Engineer: The target is a MarR family winged helix-turn-helix transcriptional regulator from Marivivens: MASPSVGELMTRFGMAAQLFQTRLEAGLAPYGLTIPQMSVLSHLVALAKPLRVTEIARAVEVGQPAVTKMLTKFENAGWVGFITSAEDRRSKAVVATDNGRKLLAEVQQSIFPTLGGFFSEWKSEDLANFSEYLKKVIQLMDDRPQTNI

The starting binder is a 68-residue minibinder: SSEEEALLELIEEAAKEYKKKYGLSDEEYENLKSKYESKGKKYFENGGKDDDDFPTELFILFFAAYFR

Computed backbone of the complex, before any changes:
Amino acid sequence: MASPSVGELMTRFGMAAQLFQTRLEAGLAPYGLTIPQMSVLSHLVALAKPLRVTEIARAVEVGQPAVTKMLTKFENAGWVGFITSAEDRRSKAVVATDNGRKLLAEVQQSIFPTLGGFFSEWKSEDLANFSEYLKKVIQLMDDRPQTNI
Amino acid sequence: SSEEEALLELIEEAAKEYKKKYGLSDEEYENLKSKYESKGKKYFENGGKDDDDFPTELFILFFAAYFR
């Protein structure tokens, strides 16, 4: 079999990335979540400290009205709560609730088997090689400082 | 094991991305990294059995770090 051209490789990589994102979006849809919403909720749970709305908006580079709408949705669903900042009573801070953490567990358990299933017939060696090649592609495309590995 | 080493490397890569994305201090970064590395080591020490918390926590870290 002839080796693929770089152009063919780039086309296949782009299509695979787009299809992966489409599948992820479809997996989140039953929960009423978009990828940005899932990212914000995951951030609140991972950092595990109260964050102001302005801090969230800055971190995800989305306008504050859009973040406020997103957080109101989360509060109505019981996934986050607002608390008054001890440092500035005009400012509210946002925390993830136990129900928000449980939602993320449900999403993971729903999505992981579905996406992982596409690789179920792959040999472990092929998975390891693919992972290593993806790591190299990430390193080549990422010009941010990185000193380990 | 080689699987554990690969996982710890992925955790460090994700923690570095998270630090850059959210502007963590060095102390916050080290605390986050150490937290997930400790959980990963415990998961492999237990043979990866029926501790559902770690796969979810890893998913949360990766999603927070890599998706907007």

Where do they meet?

Analyst: The binder's third helix and tail lie along a largely hydrophobic target surface that includes Leu24, Met38, Val45, Ala46 and Leu104. Its first helix passes the target's His43 and reaches the charged Lys135, Asp142 and Arg144. Every structure and binding outcome here is computed, not measured.

Engineer: Take K16L+E17A+F67L+R68Q. In the binder's first helix, Lys16 grazes the target's Gln146 and Glu17 pairs with its Arg144. In the tail, Phe67 rests on the target's Phe20, Leu24 and Ile35, while Arg68 makes only glancing contact. Is this mutant predicted to bind worse than the start?

Analyst: Yes, worse, with no reliable placement on the target. Losing a salt bridge and an aromatic contact could both matter, but the changes cannot be separated.

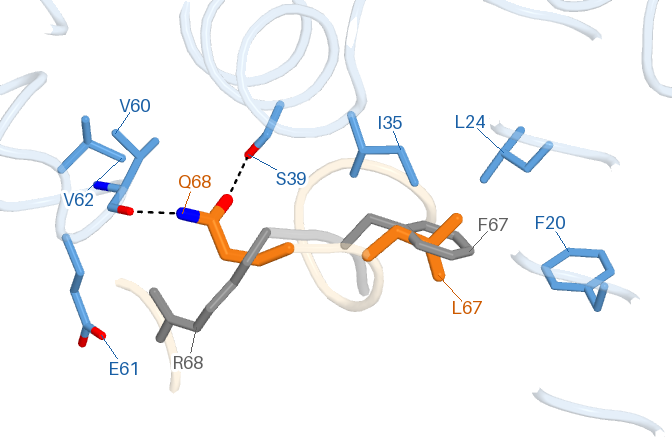
R68Q and F67L near the target's Phe20, Leu24, Ile35 and Glu61, with old side chains gray, new ones orange and target residues blue. Throughout, dashed lines are the polar contacts of just the one model drawn; the text goes by what most predictions agree on, which may be fewer bonds.

Engineer: The binder's Lys35, in helix two, brushes the target's Ala46, and Pro55, in helix three, brushes its Gln108. Does K35E+P55N strengthen the predicted hold?

Analyst: No, it weakens. Glu35 has no lasting contact, and Asn55 remains marginal. The binder's Tyr18 and Lys21 lose hydrogen bonds to the target's His43 and Ser39, so the cost may be indirect.

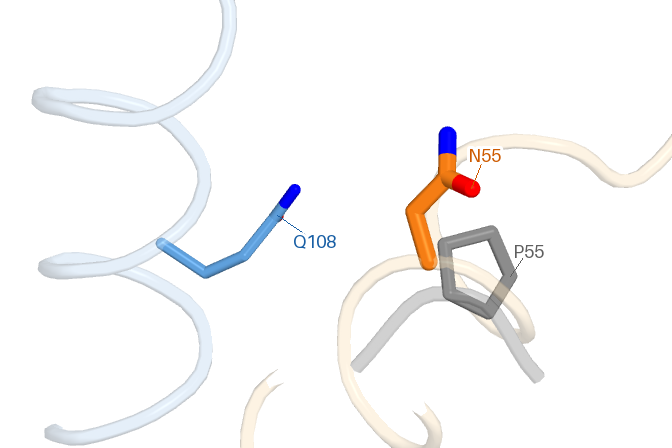
P55N beside the target's Gln108.

Engineer: The binder's Glu13 pairs with the target's Lys135, and Lys20 lies against its like-charged Arg144. How does E13L+K20R alter the modelled interaction?

Analyst: It is diminished. Arg20 gains a salt bridge to the target's Asp142 but stays beside Arg144, and Leu13 holds no contact. The new charge pair may not repay the lost one.

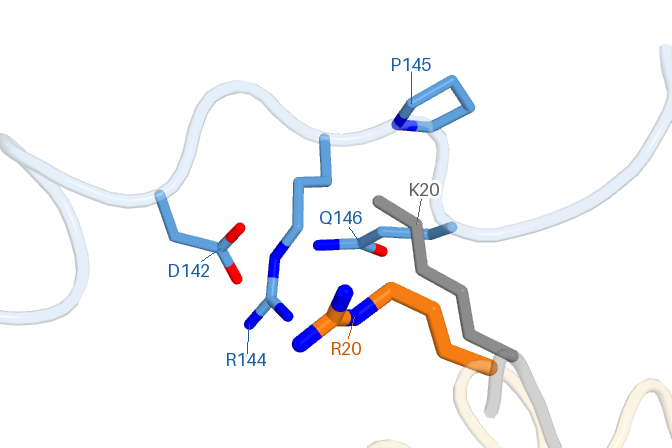
K20R near the target's Asp142 and Arg144.

Engineer: In E12D+E17R+F59Y, the binder's Glu12 has no partner, Glu17 sits between the target's Asp142 and Arg144, and Phe59, in helix three, packs against its Met38, Val107, Gln108 and Phe112. Where does this mutant land in the predictions?

Analyst: About on par, though the pose shifts. Asp12 stays free and Arg17 pairs with the target's Asp142. Tyr59 gives up the target's Met38 and Val107 but gains a backbone hydrogen bond with Gln108. These trades may cancel.

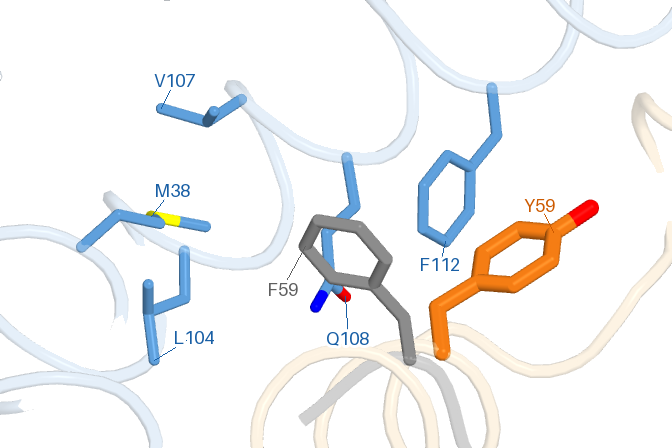
F59Y among the target's Met38, Val107, Gln108 and Phe112.

Engineer: K20N+K21E+I60L replaces the lysine beside the target's Arg144, the lysine bonded to its Ser39, and the helix-three isoleucine against its Ser42, Val45, Ala46 and Leu104. Might poorer binding be expected?

Analyst: Yes. No dependable pose emerges, so contacts cannot tell us whether the lost positive charges or the reshaped hydrophobic side chain are responsible.

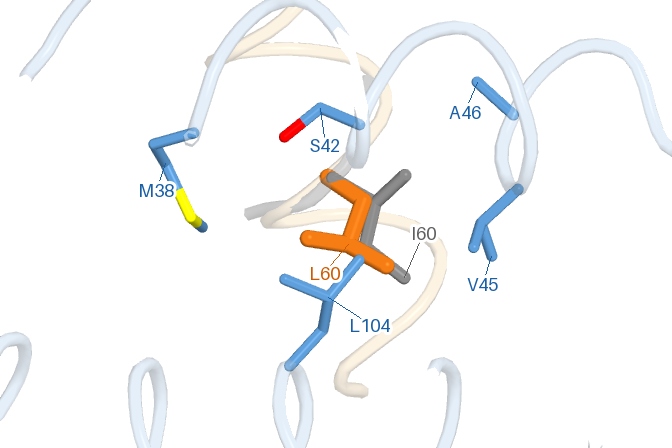
I60L near the target's Ser42, Val45, Ala46 and Leu104.

Engineer: The binder's Glu9 skims the target's Lys135, Tyr22 leans on its His43 and Ala59, and Ala64 sits against its Ser42. Is E9A+Y22H+A64M predicted to be worse?

Analyst: Yes, and its placement is uncertain. Methionine may be too long for the space alanine occupies, though that is a guess.

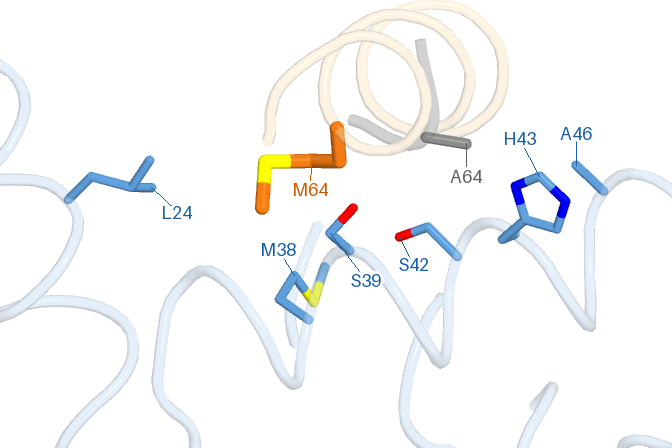
A64M near the target's Ser39, Ser42 and His43.

Engineer: Y22Q+I60A shrinks the binder residue on the target's His43 and Ala59, and the one spanning its Ser42, Val45, Ala46 and Leu104. Does that strengthen predicted binding?

Analyst: Yes, and this becomes the parent sequence. Gln22 keeps both neighbours and hydrogen-bonds to the backbone of the target's Ala59. Ala60 lets go of only Leu104, while the binder's Tyr36 gains a backbone bond with the target's Ala46. Smaller side chains may let the helices settle closer.

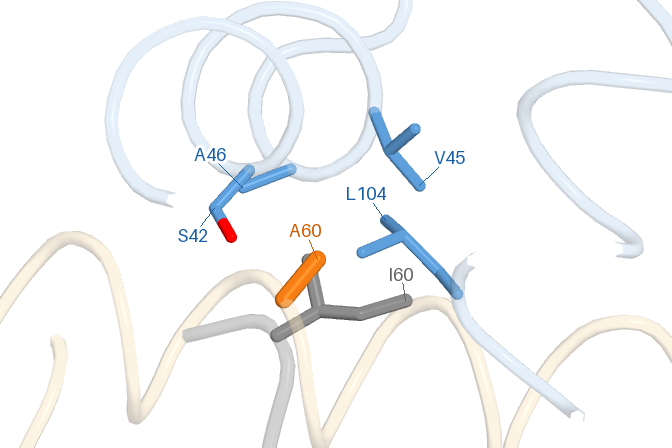
I60A near the target's Ser42, Val45, Ala46 and Leu104.

Engineer: The binder's Tyr18, in helix one, now hydrogen-bonds to the target's His43 and packs against it and Leu47. What does Y18M do to the modelled interaction?

Analyst: It enhances it, so Met18 is carried forward. The hydrogen bond goes but the packing stays, and the binder's Glu9 and Glu17 pair with the target's Lys135 and Arg144. A flexible, nonpolar side chain probably fits this patch better than a rigid ring.

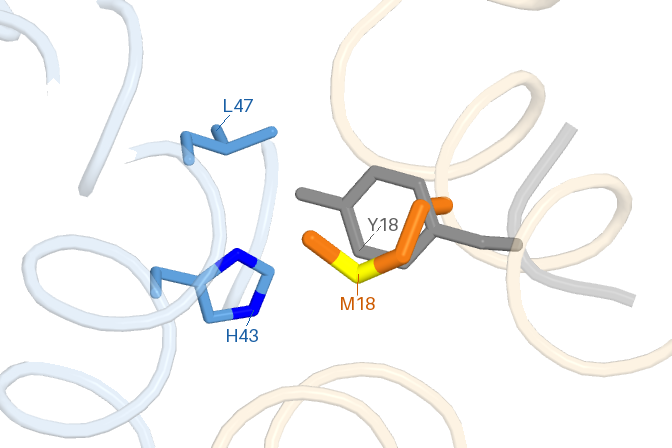
Y18M beside the target's His43 and Leu47.

Engineer: In this parent sequence, Lys20 pairs with the target's Asp142, close to its Arg144. Where do the predictions put K20R alone?

Analyst: Roughly level, and it is not kept. Arg20 packs on the target's Arg144 but loses the Asp142 bridge. Either positive side chain seems acceptable among these mixed charges.

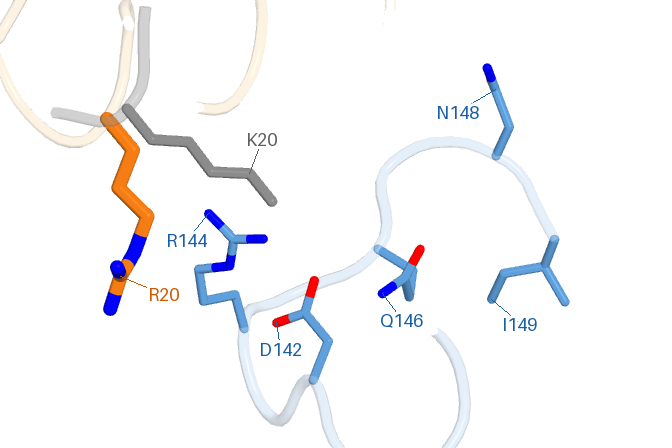
K20R near the target's Asp142, Arg144 and Gln146.

Engineer: K20R+D52I+P55F combines that change with two early in helix three, where Asp52 has no steady partner and Pro55 just reaches the target's Gln108. Should we expect poorer binding?

Analyst: No, it should bind better, and all three enter the parent sequence. Arg20 behaves as before, Ile52 grazes the target's Ala105 and Gln109, and Phe55 grazes Gln108. Since K20R alone is neutral, the other two probably supply the gain, although such light contacts hardly explain it.

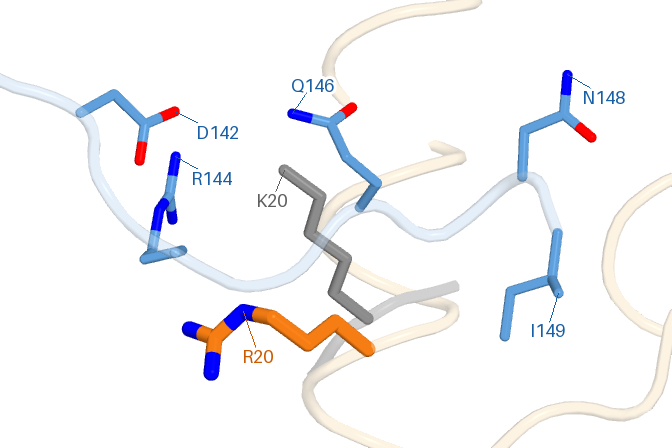
K20R with the target's Asp142, Arg144 and Asn148.

Engineer: E13L+G40V+E57D+Y66F touches all three binder helices, at residues that now have no steady target contact. Is it predicted to be worse than the parent sequence?

Analyst: No, better, and all four are kept. Only Asp57 engages, forming a salt bridge with the target's Arg101, which the binder's Asp53 and Thr56 now also contact. That cluster is a plausible cause, though no change is isolated. E13L may be tolerable here because Glu13 has already lost its salt bridge.

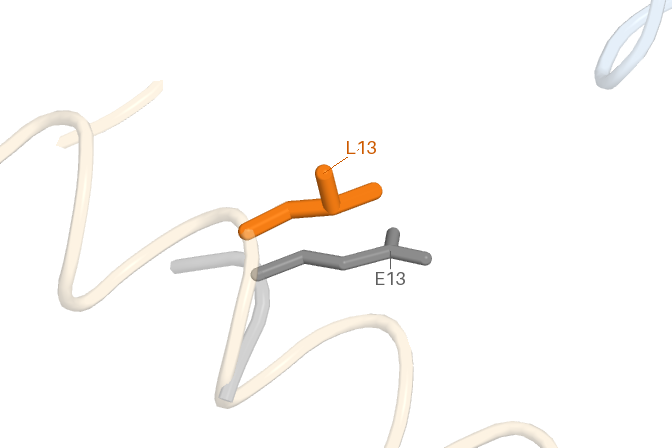
E13L, with no target residue close enough to be drawn.

Engineer: The binder's Gln22 now bonds to the target's His43 and packs on its Leu47 and Ala59. Tyr29 is free, Lys35 skims the target's Ala46 and Ala48, and Phe55 its Gln108. Does Q22R+Y29F+K35E+F55V tighten the predicted grip?

Analyst: No, it loosens. Val55 packs on the target's Gln108, while Phe29 and Glu35 make no lasting contact. Arg22 loses the hydrogen bond and Leu47, and the binder's Lys21 loses its packing, suggesting a poorer fit around the target's His43.

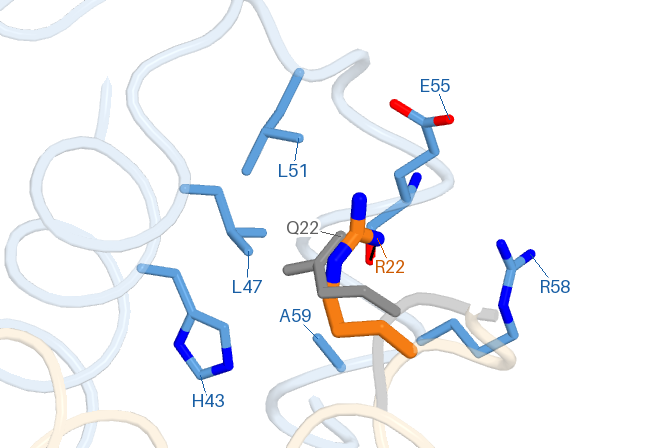
Q22R near the target's His43, Leu47 and Ala59.

Engineer: The binder's Glu9 pairs with the target's Lys135, Phe67 covers its Phe20 and Leu24 with a backbone bond to Ser39, and Arg68 brushes nearby residues. How does E9T+F67V+R68F affect the computed interaction?

Analyst: It is diminished. Thr9 loses the salt bridge, Val67 only skims the target's Leu24 and Ile35, and Phe68 scarcely reaches its Val60. Valine is probably too short, and a ring one position along does not compensate.

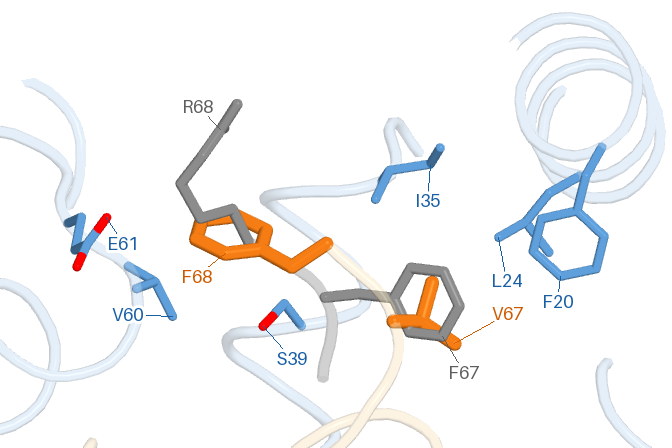
F67V and R68F near the target's Phe20, Leu24, Ile35 and Val60.

Engineer: The binder's own Leu24, in a loop, has no steady contact, and Ala60 sits on the target's Val45 and Ala46. Where does L24F+A60I fall in the predictions?

Analyst: Below the parent sequence. Phe24 reaches the target's Leu47, and Ile60 regains its Ser42 and Leu104, but the binder's Lys21 and Gln22 lose contacts with the target's His43. Added bulk may displace the first helix.

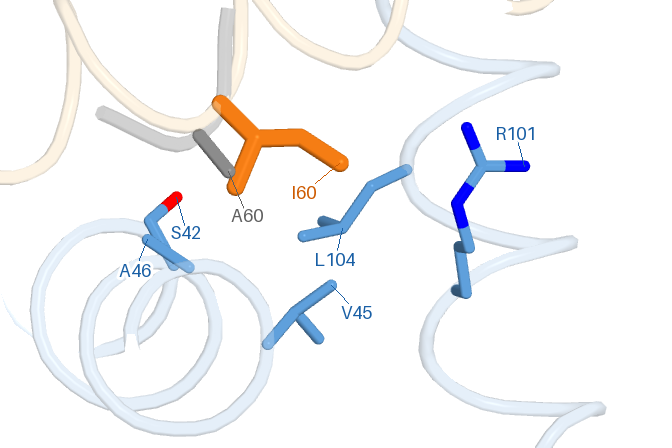
A60I near the target's Ser42, Val45, Ala46 and Leu104.

Engineer: F55Q+A60Y+R68Y replaces that same alanine, the phenylalanine grazing the target's Gln108, and the loosely touching final arginine. Might it bind more poorly?

Analyst: Yes, far poorer binding is expected. Gln55 stays marginal, and Tyr68 packs on the target's Val60 and Glu61. Tyr60 extends to the target's Leu104 and bonds to the Arg101 backbone, while the binder's Asp53 and Thr56 lose that arginine. The ring may crowd them out.

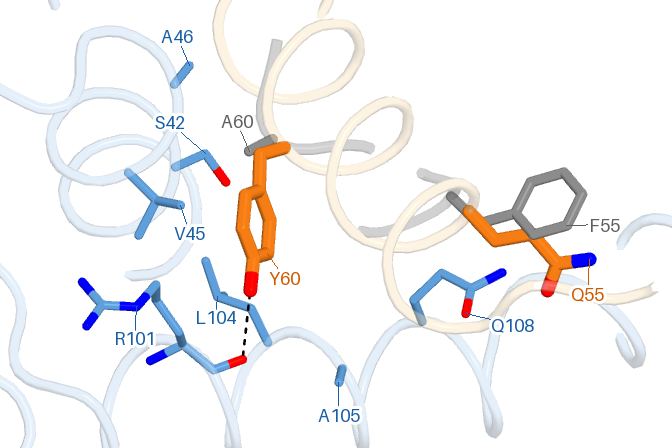
A60Y and F55Q near the target's Val45, Arg101, Leu104 and Gln108.

Engineer: Along helix three, Thr56 contacts the target's Arg101, Leu104 and Ala105; Phe59 its Met38, Val107 and Gln108; and Phe63 its Leu24, Ile35, Met38, Ser39 and Ser42. Arg68 still only brushes the surface. Is T56Y+F59T+F63I+R68K predicted to be worse?

Analyst: Yes, much worse, although Lys68 gains a salt bridge with the target's Glu61. Tyr56 leaves the target's Arg101 and Leu104, Thr59 leaves Met38 and Val107, and Ile63 leaves Leu24 and Ile35. The smaller replacements for the rings probably underfill this hydrophobic surface.

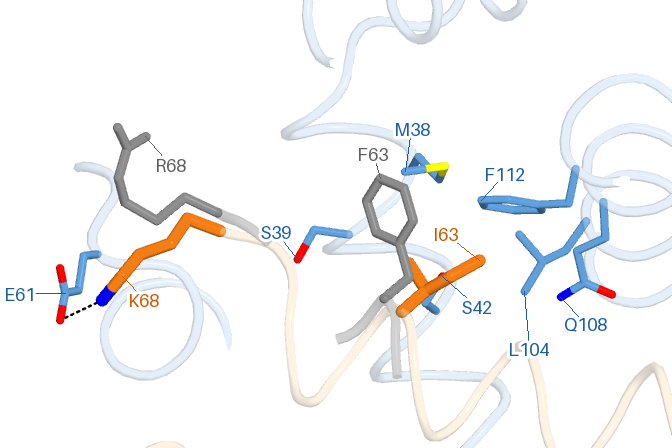
F63I and R68K near the target's Met38, Ser42, Glu61 and Phe112.

Engineer: The binder's Met18 and Gln22 sit on the target's His43 and Leu47, Tyr36 bonds to its Ala46 backbone, and Ile52 now packs on its Ala105. Does M18Y+Q22Y+Y36F+I52D strengthen predicted binding?

Analyst: No, it weakens sharply. Tyr18 hydrogen-bonds to the target's His43, but Tyr22 loses that bond and Leu47. Phe36 lacks the hydroxyl to bond with the target's Ala46, and Asp52 leaves its Ala105. Three changes restore starting residues, which fits the earlier gains without apportioning this loss.

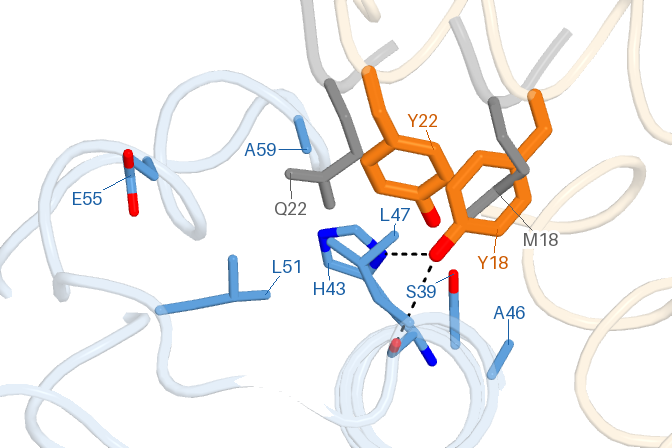
Q22Y and M18Y near the target's His43, Leu47 and Ala59.

Engineer: The binder's Leu61, in helix three, rests on the target's Ala46. What is the predicted effect of L61V?

Analyst: The interaction is essentially unaltered, so leucine stays. Valine keeps the same contact, suggesting the extra length is unnecessary.

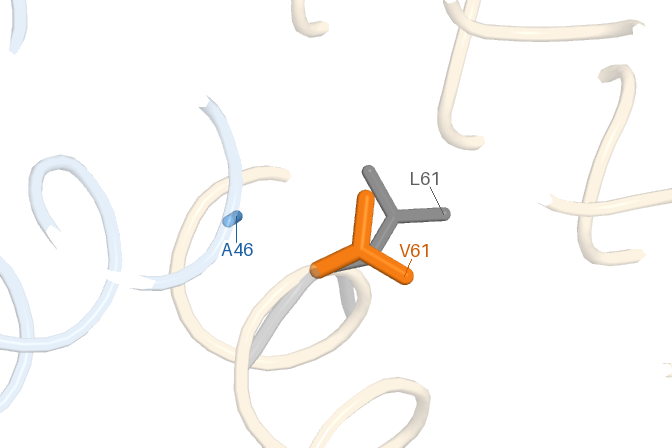
L61V beside the target's Ala46.

Engineer: K35Y+F59V+F63Q replaces the lysine skimming the target's Ala46 and Ala48, and both phenylalanines around its Met38. Where is it predicted to land?

Analyst: Far below the parent sequence. Tyr35 makes no steady contact, and Val59 retains only the target's Gln108. Gln63 hydrogen-bonds to the target's Ser42 and Gln108 but abandons Leu24 and Ile35. Polar bonds seem a poor substitute for buried rings here.

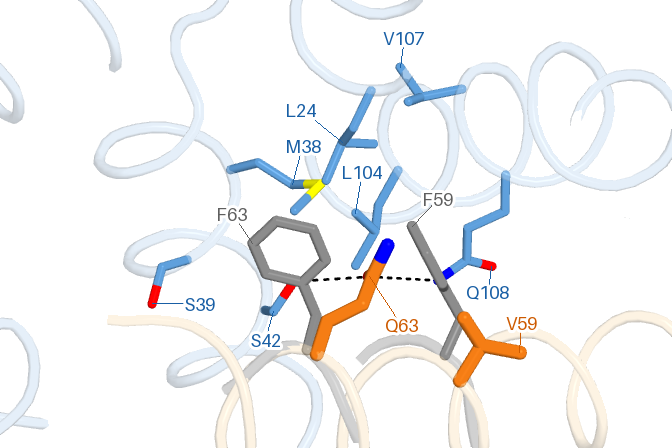
F63Q and F59V near the target's Leu24, Met38, Ser42 and Gln108.

Engineer: Which design is best overall?

Analyst: The one carrying E13L+Y18M+K20R+Y22Q+G40V+D52I+P55F+E57D+I60A+Y66F, predicted to bind far better than the start through a confidently modelled interface: SSEEEALLELIELAAKEMKRKQGLSDEEYENLKSKYESKVKKYFENGGKDDIDFFTDLFALFFAAFFR

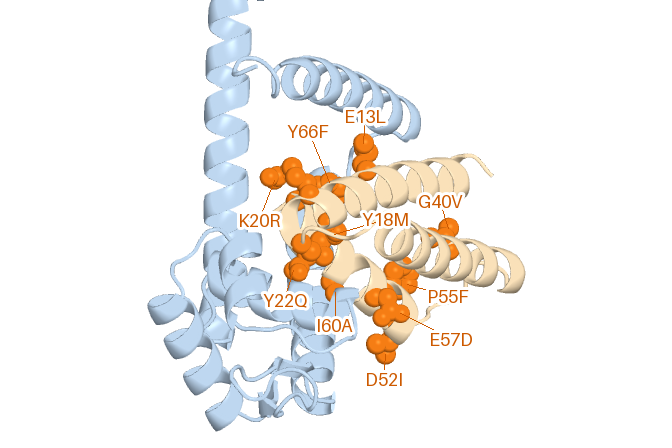
The final complex, with the target pale blue, the binder pale orange and side chains that differ from the start as orange spheres.

Engineer: What does this target want from a binder?

Analyst: The predictions favor phenylalanines at binder positions 59, 63 and 67, covering the target's surface from Val107 through Met38 to Phe20. They favor alanines at 60 and 64 against the target helix bearing Ser42 and Ala46, with leucine or valine at 61. Around the target's His43 and Leu47, they favor a flexible Met18 and a polar Gln22, with Tyr36 bonding to the backbone nearby. The binder's Asp53, Thr56 and Asp57 suit the target's Arg101, while Glu9 and Glu28 pair with its Lys135 and Lys49.

They argue against shrinking the three phenylalanines, adding bulk at binder position 60, or restoring tyrosine at 18, even when that brings new hydrogen bonds. Of these preferences, Met18 has the most direct support, since most others rest on changes made together.